Mutating a minibinder against a Shewanella DUF6950 family protein

The starting design is a 67-residue minibinder that lays two helices against its target, a DUF6950 family protein from Shewanella. All structures and binding outcomes here are predicted from models of the complex, not measured.

Target sequence: MNEKESVHLFEVLERYNNQPLVYGKRDCHLLFLTVYKYDDILSKLENRYTTISGGLRVATRLFNDDQIAWKNMDQMLAEEFSEVDISGYLQLGDCVYDRKSRVVGIVTYDGIFWATRVVNNIYTLGDDCCFTLTSWGNINEKALNGFRAYRKNREV

Starting binder: MPSGKMGGRPLTPEEERERFRFFVRMAVGLFKRFLEEMREASGEDREAVLRRFLIQLRELIDRYLER

Backbone model:
Amino acid sequence: MNEKESVHLFEVLERYNNQPLVYGKRDCHLLFLTVYKYDDILSKLENRYTTISGGLRVATRLFNDDQIAWKNMDQMLAEEFSEVDISGYLQLGDCVYDRKSRVVGIVTYDGIFWATRVVNNIYTLGDDCCFTLTSWGNINEKALNGFRAYRKNREV
Amino acid sequence: MPSGKMGGRPLTPEEERERFRFFVRMAVGLFKRFLEEMREASGEDREAVLRRFLIQLRELIDRYLER
Repeated sequence: MNEKESVHLFEVLERYNNQPLVYGKRDCHLLFLTVYKYDDILSKLENRYTTISGGLRVATRLFNDDQIAWKNMDQMLAEEFSEVDISGYLQLGDCVYDRKSRVVGIVTYDGIFWATRVVNNIYTLGDDCCFTLTSWGNINEKALNGFRAYRKNREV
Repeated sequence: MPSGKMGGRPLTPEEERERFRFFVRMAVGLFKRFLEEMREASGEDREAVLRRFLIQLRELIDRYLER
């Protein structure tokens, strides 16, 4: 991650830090779009929904009925990111994602930044989640089962 | 950029403390990574590891001081 990208990342994380998860304003999908500068998509989705199902309907309408918000993220990960070993050396700005739970995290120098909680050794989303940084020592390794890690491809 | 950011208000003392704590956590995490890399590095790689660490630390400091 270059200097401009890291400055942007820290600005976004500071803005999200200790803020509640609010669908359509501050959520995992909007965090992803903001961090990686998908500004066109972000502008079309932000403030357009208040629920997960509402967000799916808005995304589908905006992307010609064949697109769903989560499908768009899966497509972006498949096309513009490379999978990296989640148990290996993660770098600042890497993304962790579990398609089943829909939890997204951003890798930092001191752990993973996300809005989640652990329920029965599973990271999940909830209405009362807040965006916080979980230090490396506090990551529940069993709960990361099912997560994959991704690194954005460099543009040439 | 979020709407209304251009006229931002001053942070409260609690918000200032949280911003500083976040910065410290990043700096400590960065330093721990640097120490690990230096222990594994040999010869010419050590200078590259040190240079990368100093650049990354400068970026953290510059970001914090903008507020």

On the binder's first helix, Phe22 and Met26 cover a patch that includes the target's Phe10, Leu13 and Leu133, while Leu30 rests on target Tyr109. Binder Arg19 and Arg25 form salt bridges with target Glu14 and Asp110, respectively. The second helix sets Glu59, Leu60 and Arg63 along the target's N-terminal helix. Each mutant is made from the baseline, the best design so far, and compared with it.

What does Q56E do in the binder's second helix? It is predicted to be neutral, so the baseline stands. Gln56 lies against target Tyr109, and glutamate keeps that contact while adding a hydrogen bond to it. The extra bond may only offset the cost of moving a charge out of water.

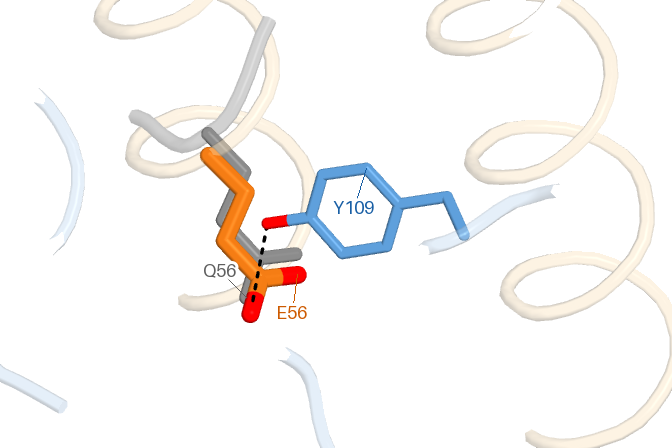
Q56E beside target Tyr109, with the old side chain in gray, the new one in orange and target residues in blue. In every panel, a dashed line is a polar contact in that particular model; the text goes by what most predictions agree on, which may be fewer bonds.

How does E59P, further along that helix, fare? Predicted affinity rises, and this mutant becomes the baseline. Glu59 hydrogen-bonds to target Ser6 but sits close to the like-charged target Glu3. Proline touches both without a charge, so relief of repulsion is a likely explanation. The gain comes even though binder Arg19 loses its salt bridge and Phe22 slips away from target Asn17 and Phe113.

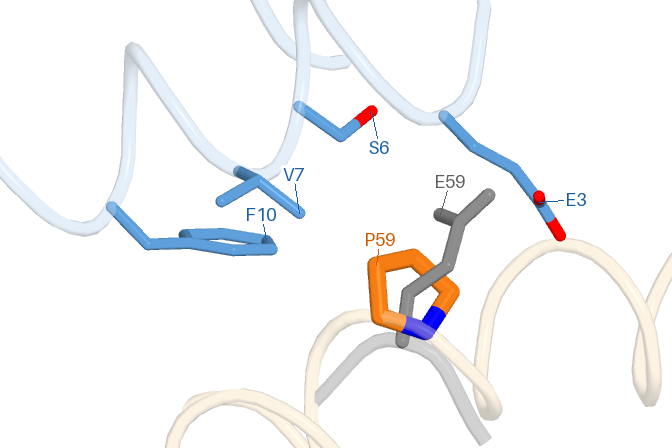
E59P with target Glu3, Ser6, Val7 and Phe10.

What happens with E18N, in the first helix? Predicted affinity holds steady, and the mutation is not kept. The shorter, uncharged side chain hydrogen-bonds to target Asn18 just as glutamate does, which suggests that the charge is dispensable.

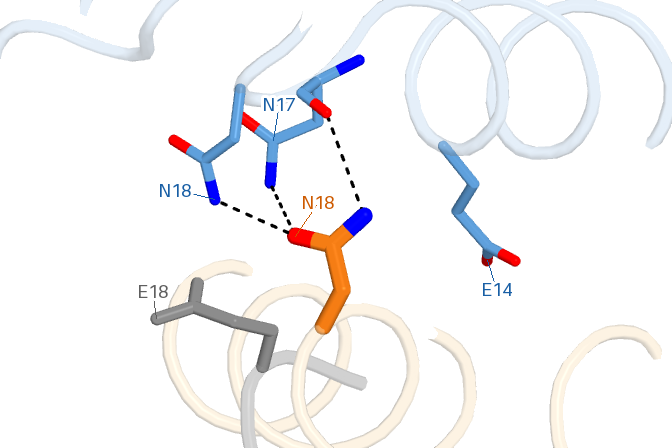
E18N with target Glu14, Asn17 and Asn18.

And L30E, on the same helix? This is a far poorer predicted binder and is discarded. Leu30 lies against the ring of target Tyr109. With glutamate, the binder adopts a different pose, and the new side chain hydrogen-bonds to the backbone of target Leu92. A carboxylate probably cannot replace the nonpolar contact that helps seat the helix.

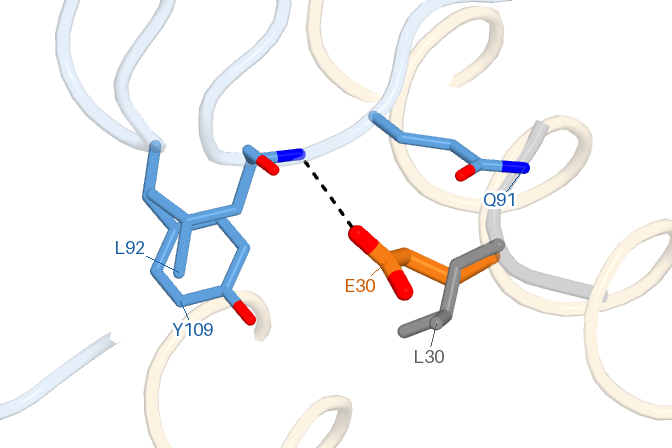
L30E with target Gln91, Leu92 and Tyr109, the old binder superimposed on the new pose.

What is the effect of M6V, in the binder's N-terminal loop? The prediction is essentially unchanged, and Met6 stays. Neither methionine nor valine makes lasting contact with the target.

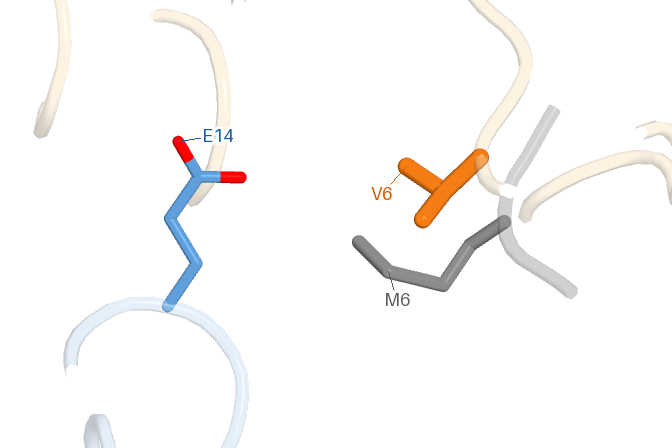
M6V with target Glu14.

What about S3P, in the same loop? It is predicted to be neutral and is left behind. Neither residue engages the target. A hydrogen bond appears elsewhere, between binder Arg25 and target Ser135, without an evident benefit.

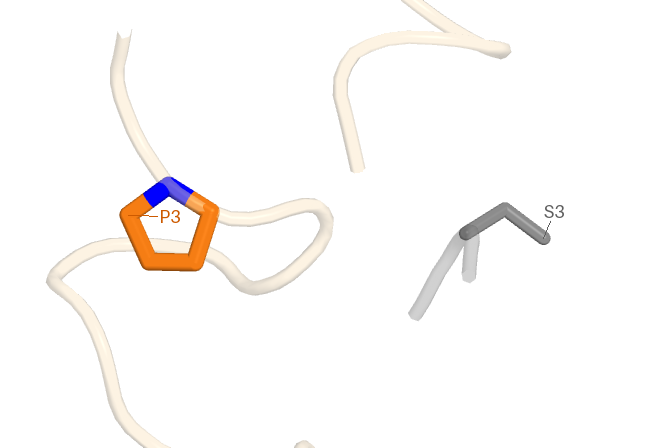
S3P, with the old binder overlaid on the new pose and no target residue near enough to show.

How does F22I, in the first helix, compare? Predicted affinity falls sharply, so Phe22 remains. The phenyl ring sits against target Leu13 and Glu14, whereas the isoleucine mutant cannot be placed reliably on the target, leaving no new contacts to interpret. Isoleucine is also hydrophobic, but it branches right beside the backbone, which may suit this site or the helix poorly.

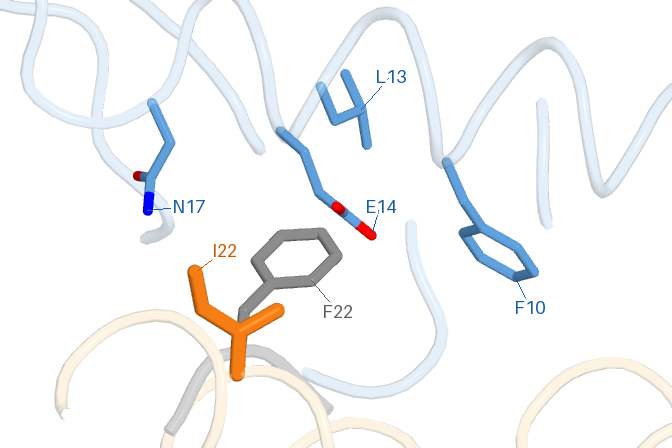
F22I, overlaid on the earlier design's pose, with target Phe10, Leu13, Glu14 and Asn17.

What comes of reversing a charge with E18K? The predicted effect is neutral, and the baseline is retained. Lysine only grazes target Asn18, where glutamate forms a hydrogen bond. That bond seems to contribute little.

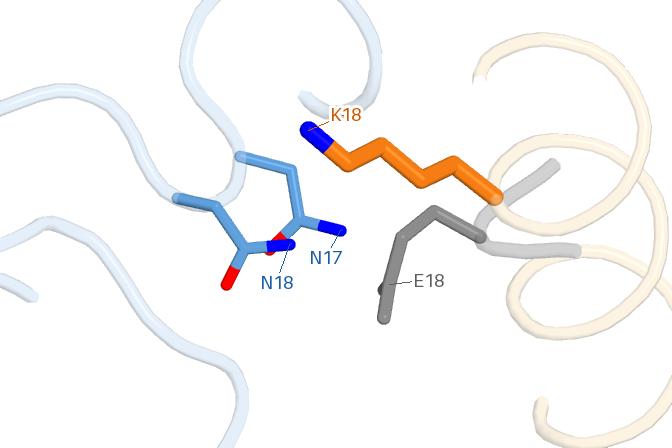
E18K with target Asn17 and Asn18.

How does the first helix respond to M26Q? The mutant is about as good a predicted binder as the baseline and is not adopted. Met26 nestles among target Phe10, Thr108, Tyr109, Asp110 and Leu133. Glutamine still touches Phe10 and hydrogen-bonds to Thr108 and the backbone of Tyr109. These polar partners plausibly make up for the lost nonpolar contact.

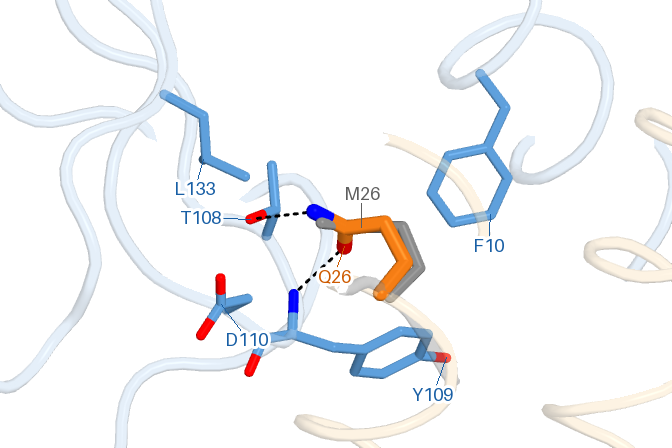
M26Q with target Phe10, Thr108, Tyr109, Asp110 and Leu133.

What does I55W do in the second helix? Predicted affinity barely moves, and Ile55 stays. Like isoleucine, the much larger tryptophan finds no consistent contact with the target, so its extra surface appears to go unused.

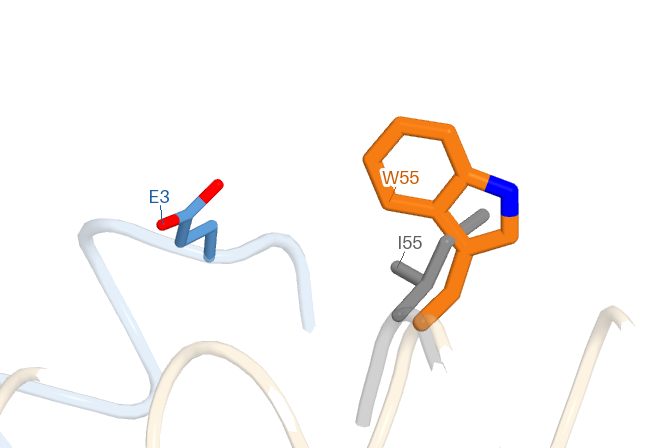
I55W with target Glu3.

Where does F22L leave the design? The mutation is predicted to be beneficial and joins E59P in the baseline. Leucine keeps the contacts with target Leu13 and Glu14 and also reaches Asn17. Binder Arg19 regains its salt bridge to target Glu14, although binder Met26 draws away from target Asp110 and Leu133. Leucine and phenylalanine both branch one carbon further out than isoleucine, which may explain why both are accepted, while the smaller leucine perhaps lets the helix settle more snugly.

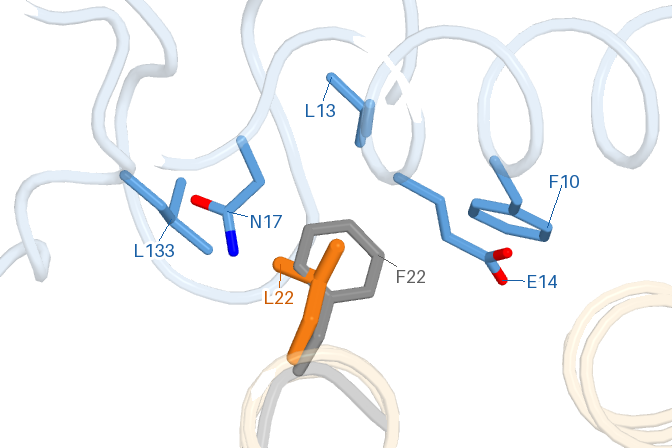
F22L with target Phe10, Leu13, Glu14, Asn17 and Leu133.

What follows from R63W, in the second helix? The result is a better predicted binder, which becomes the baseline. Arg63 lies along target Val7, Phe10, Glu11 and Glu14, with a salt bridge to Glu14. Tryptophan gives up Val7 but covers the others, and a hydrogen bond to Glu14 replaces the salt bridge. A broad, rigid ring probably covers this helix face better than a flexible chain, while still offering the carboxylate a donor.

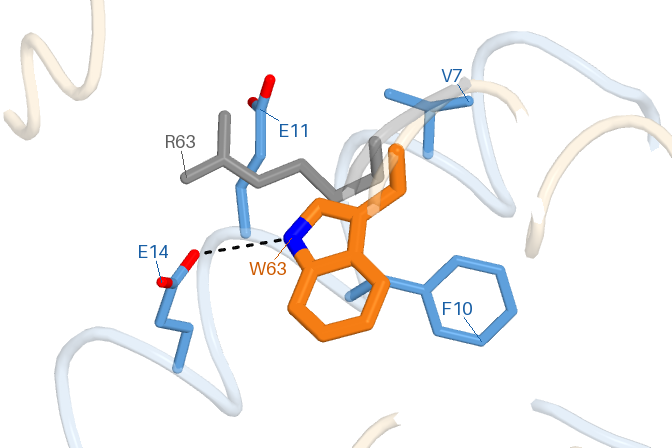
R63W with target Val7, Phe10, Glu11 and Glu14.

What about P2A, near the binder's N terminus? It makes no appreciable predicted difference and is not carried forward. Neither proline nor alanine has a steady partner on the target.

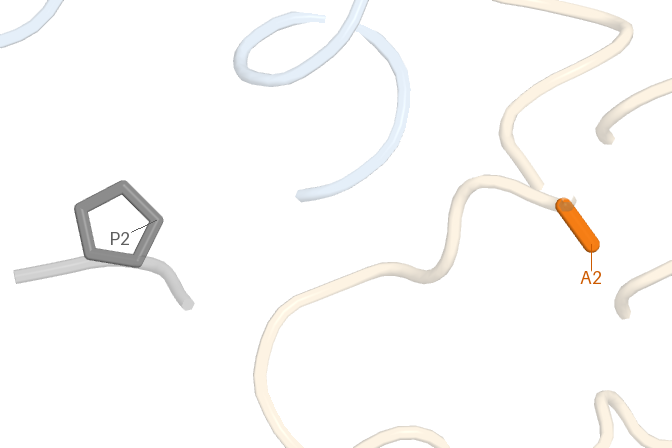
P2A, with the old binder superimposed on the new pose and no target residue close enough to draw.

How does E18L perform? It is predicted to be neutral, so Glu18 stays. Leucine leans on target Asn18 in place of the hydrogen bond. With acidic, amide, basic and nonpolar side chains faring alike, this position appears undemanding.

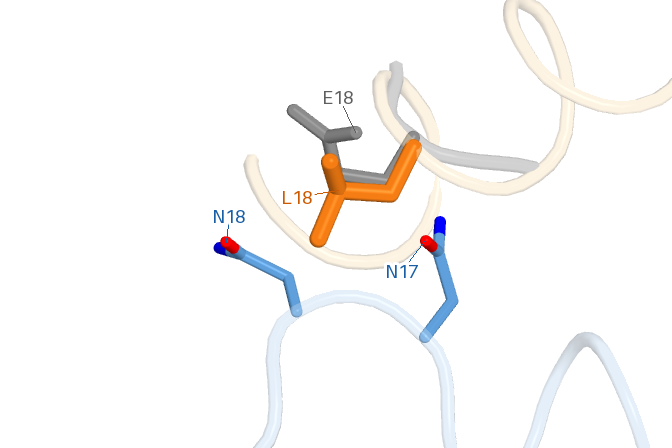
E18L with target Asn17 and Asn18.

What happens when P59A replaces the proline? Predicted affinity stays level, and Pro59 is retained. Alanine touches target Glu3 but no longer Ser6, and binder Ile55 now meets target Glu3 too. This supports the idea that the earlier gain owes more to removing glutamate than to the proline ring.

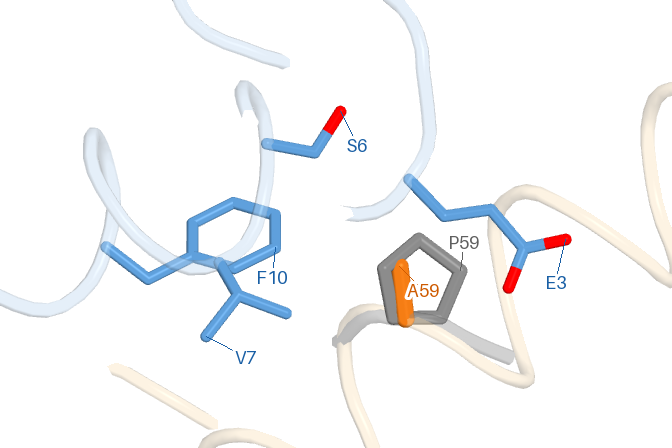
P59A with target Glu3, Ser6, Val7 and Phe10.

How does W63Y compare? The two are comparable predicted binders, and the baseline keeps tryptophan. Tyrosine likewise covers target Phe10, Glu11 and Glu14 and hydrogen-bonds to Glu14. An aromatic ring bearing a donor seems to be the useful shared feature.

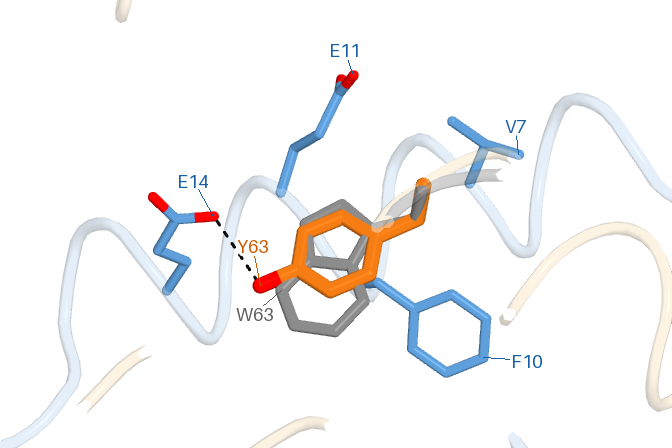
W63Y with target Val7, Phe10, Glu11 and Glu14.

What does M1Q change? The prediction is neutral, and Met1 remains. The binder's first residue forms no stable contact with the target as either methionine or glutamine.

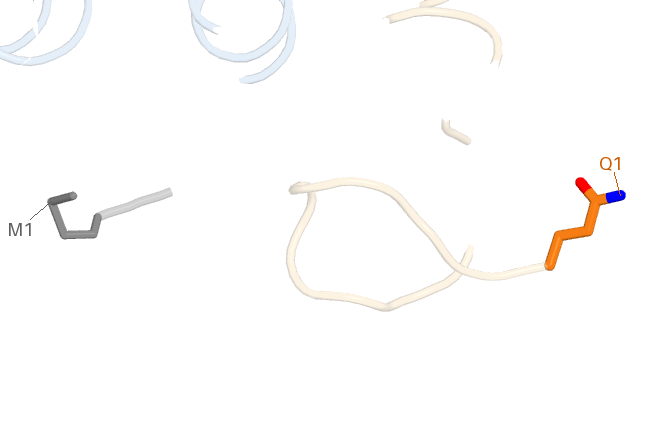
M1Q, with the old binder overlaid on the new pose and no target residue within drawing range.

The best design overall is F22L/E59P/R63W, a far better predicted binder than the start, with a confidently modeled interface.

Final binder: MPSGKMGGRPLTPEEERERFRLFVRMAVGLFKRFLEEMREASGEDREAVLRRFLIQLRPLIDWYLER

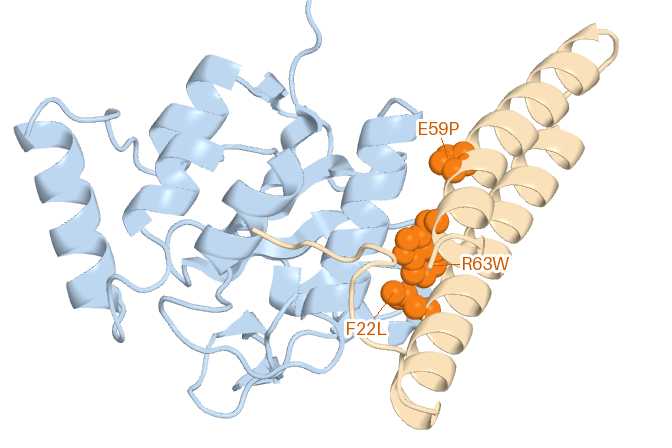
The final complex, with the target in pale blue, the binder in pale orange and the side chains that differ from the start as orange spheres.

For this target, the predictions favor a binder that covers the helix face around Phe10, Leu13 and Glu14, together with the loop at Tyr109. Leucine is the preferred side chain tried at binder position 22 and should be kept at 30. Position 26 accepts methionine, or a glutamine that finds hydrogen bonds. Position 59 does best with a small uncharged residue, proline or alanine, beside target Glu3, and position 63 with tryptophan or tyrosine bonding to target Glu14. Binder Arg19 and Arg25 supply salt bridges and Leu60 rests on target Phe10, though none of these is tested by mutation.

The changes to avoid are isoleucine at binder position 22, glutamate at 30 and a return to glutamate at 59. The mutations tried at binder positions 18, 55 and 56 and in the N-terminal loop offer little predicted gain or loss.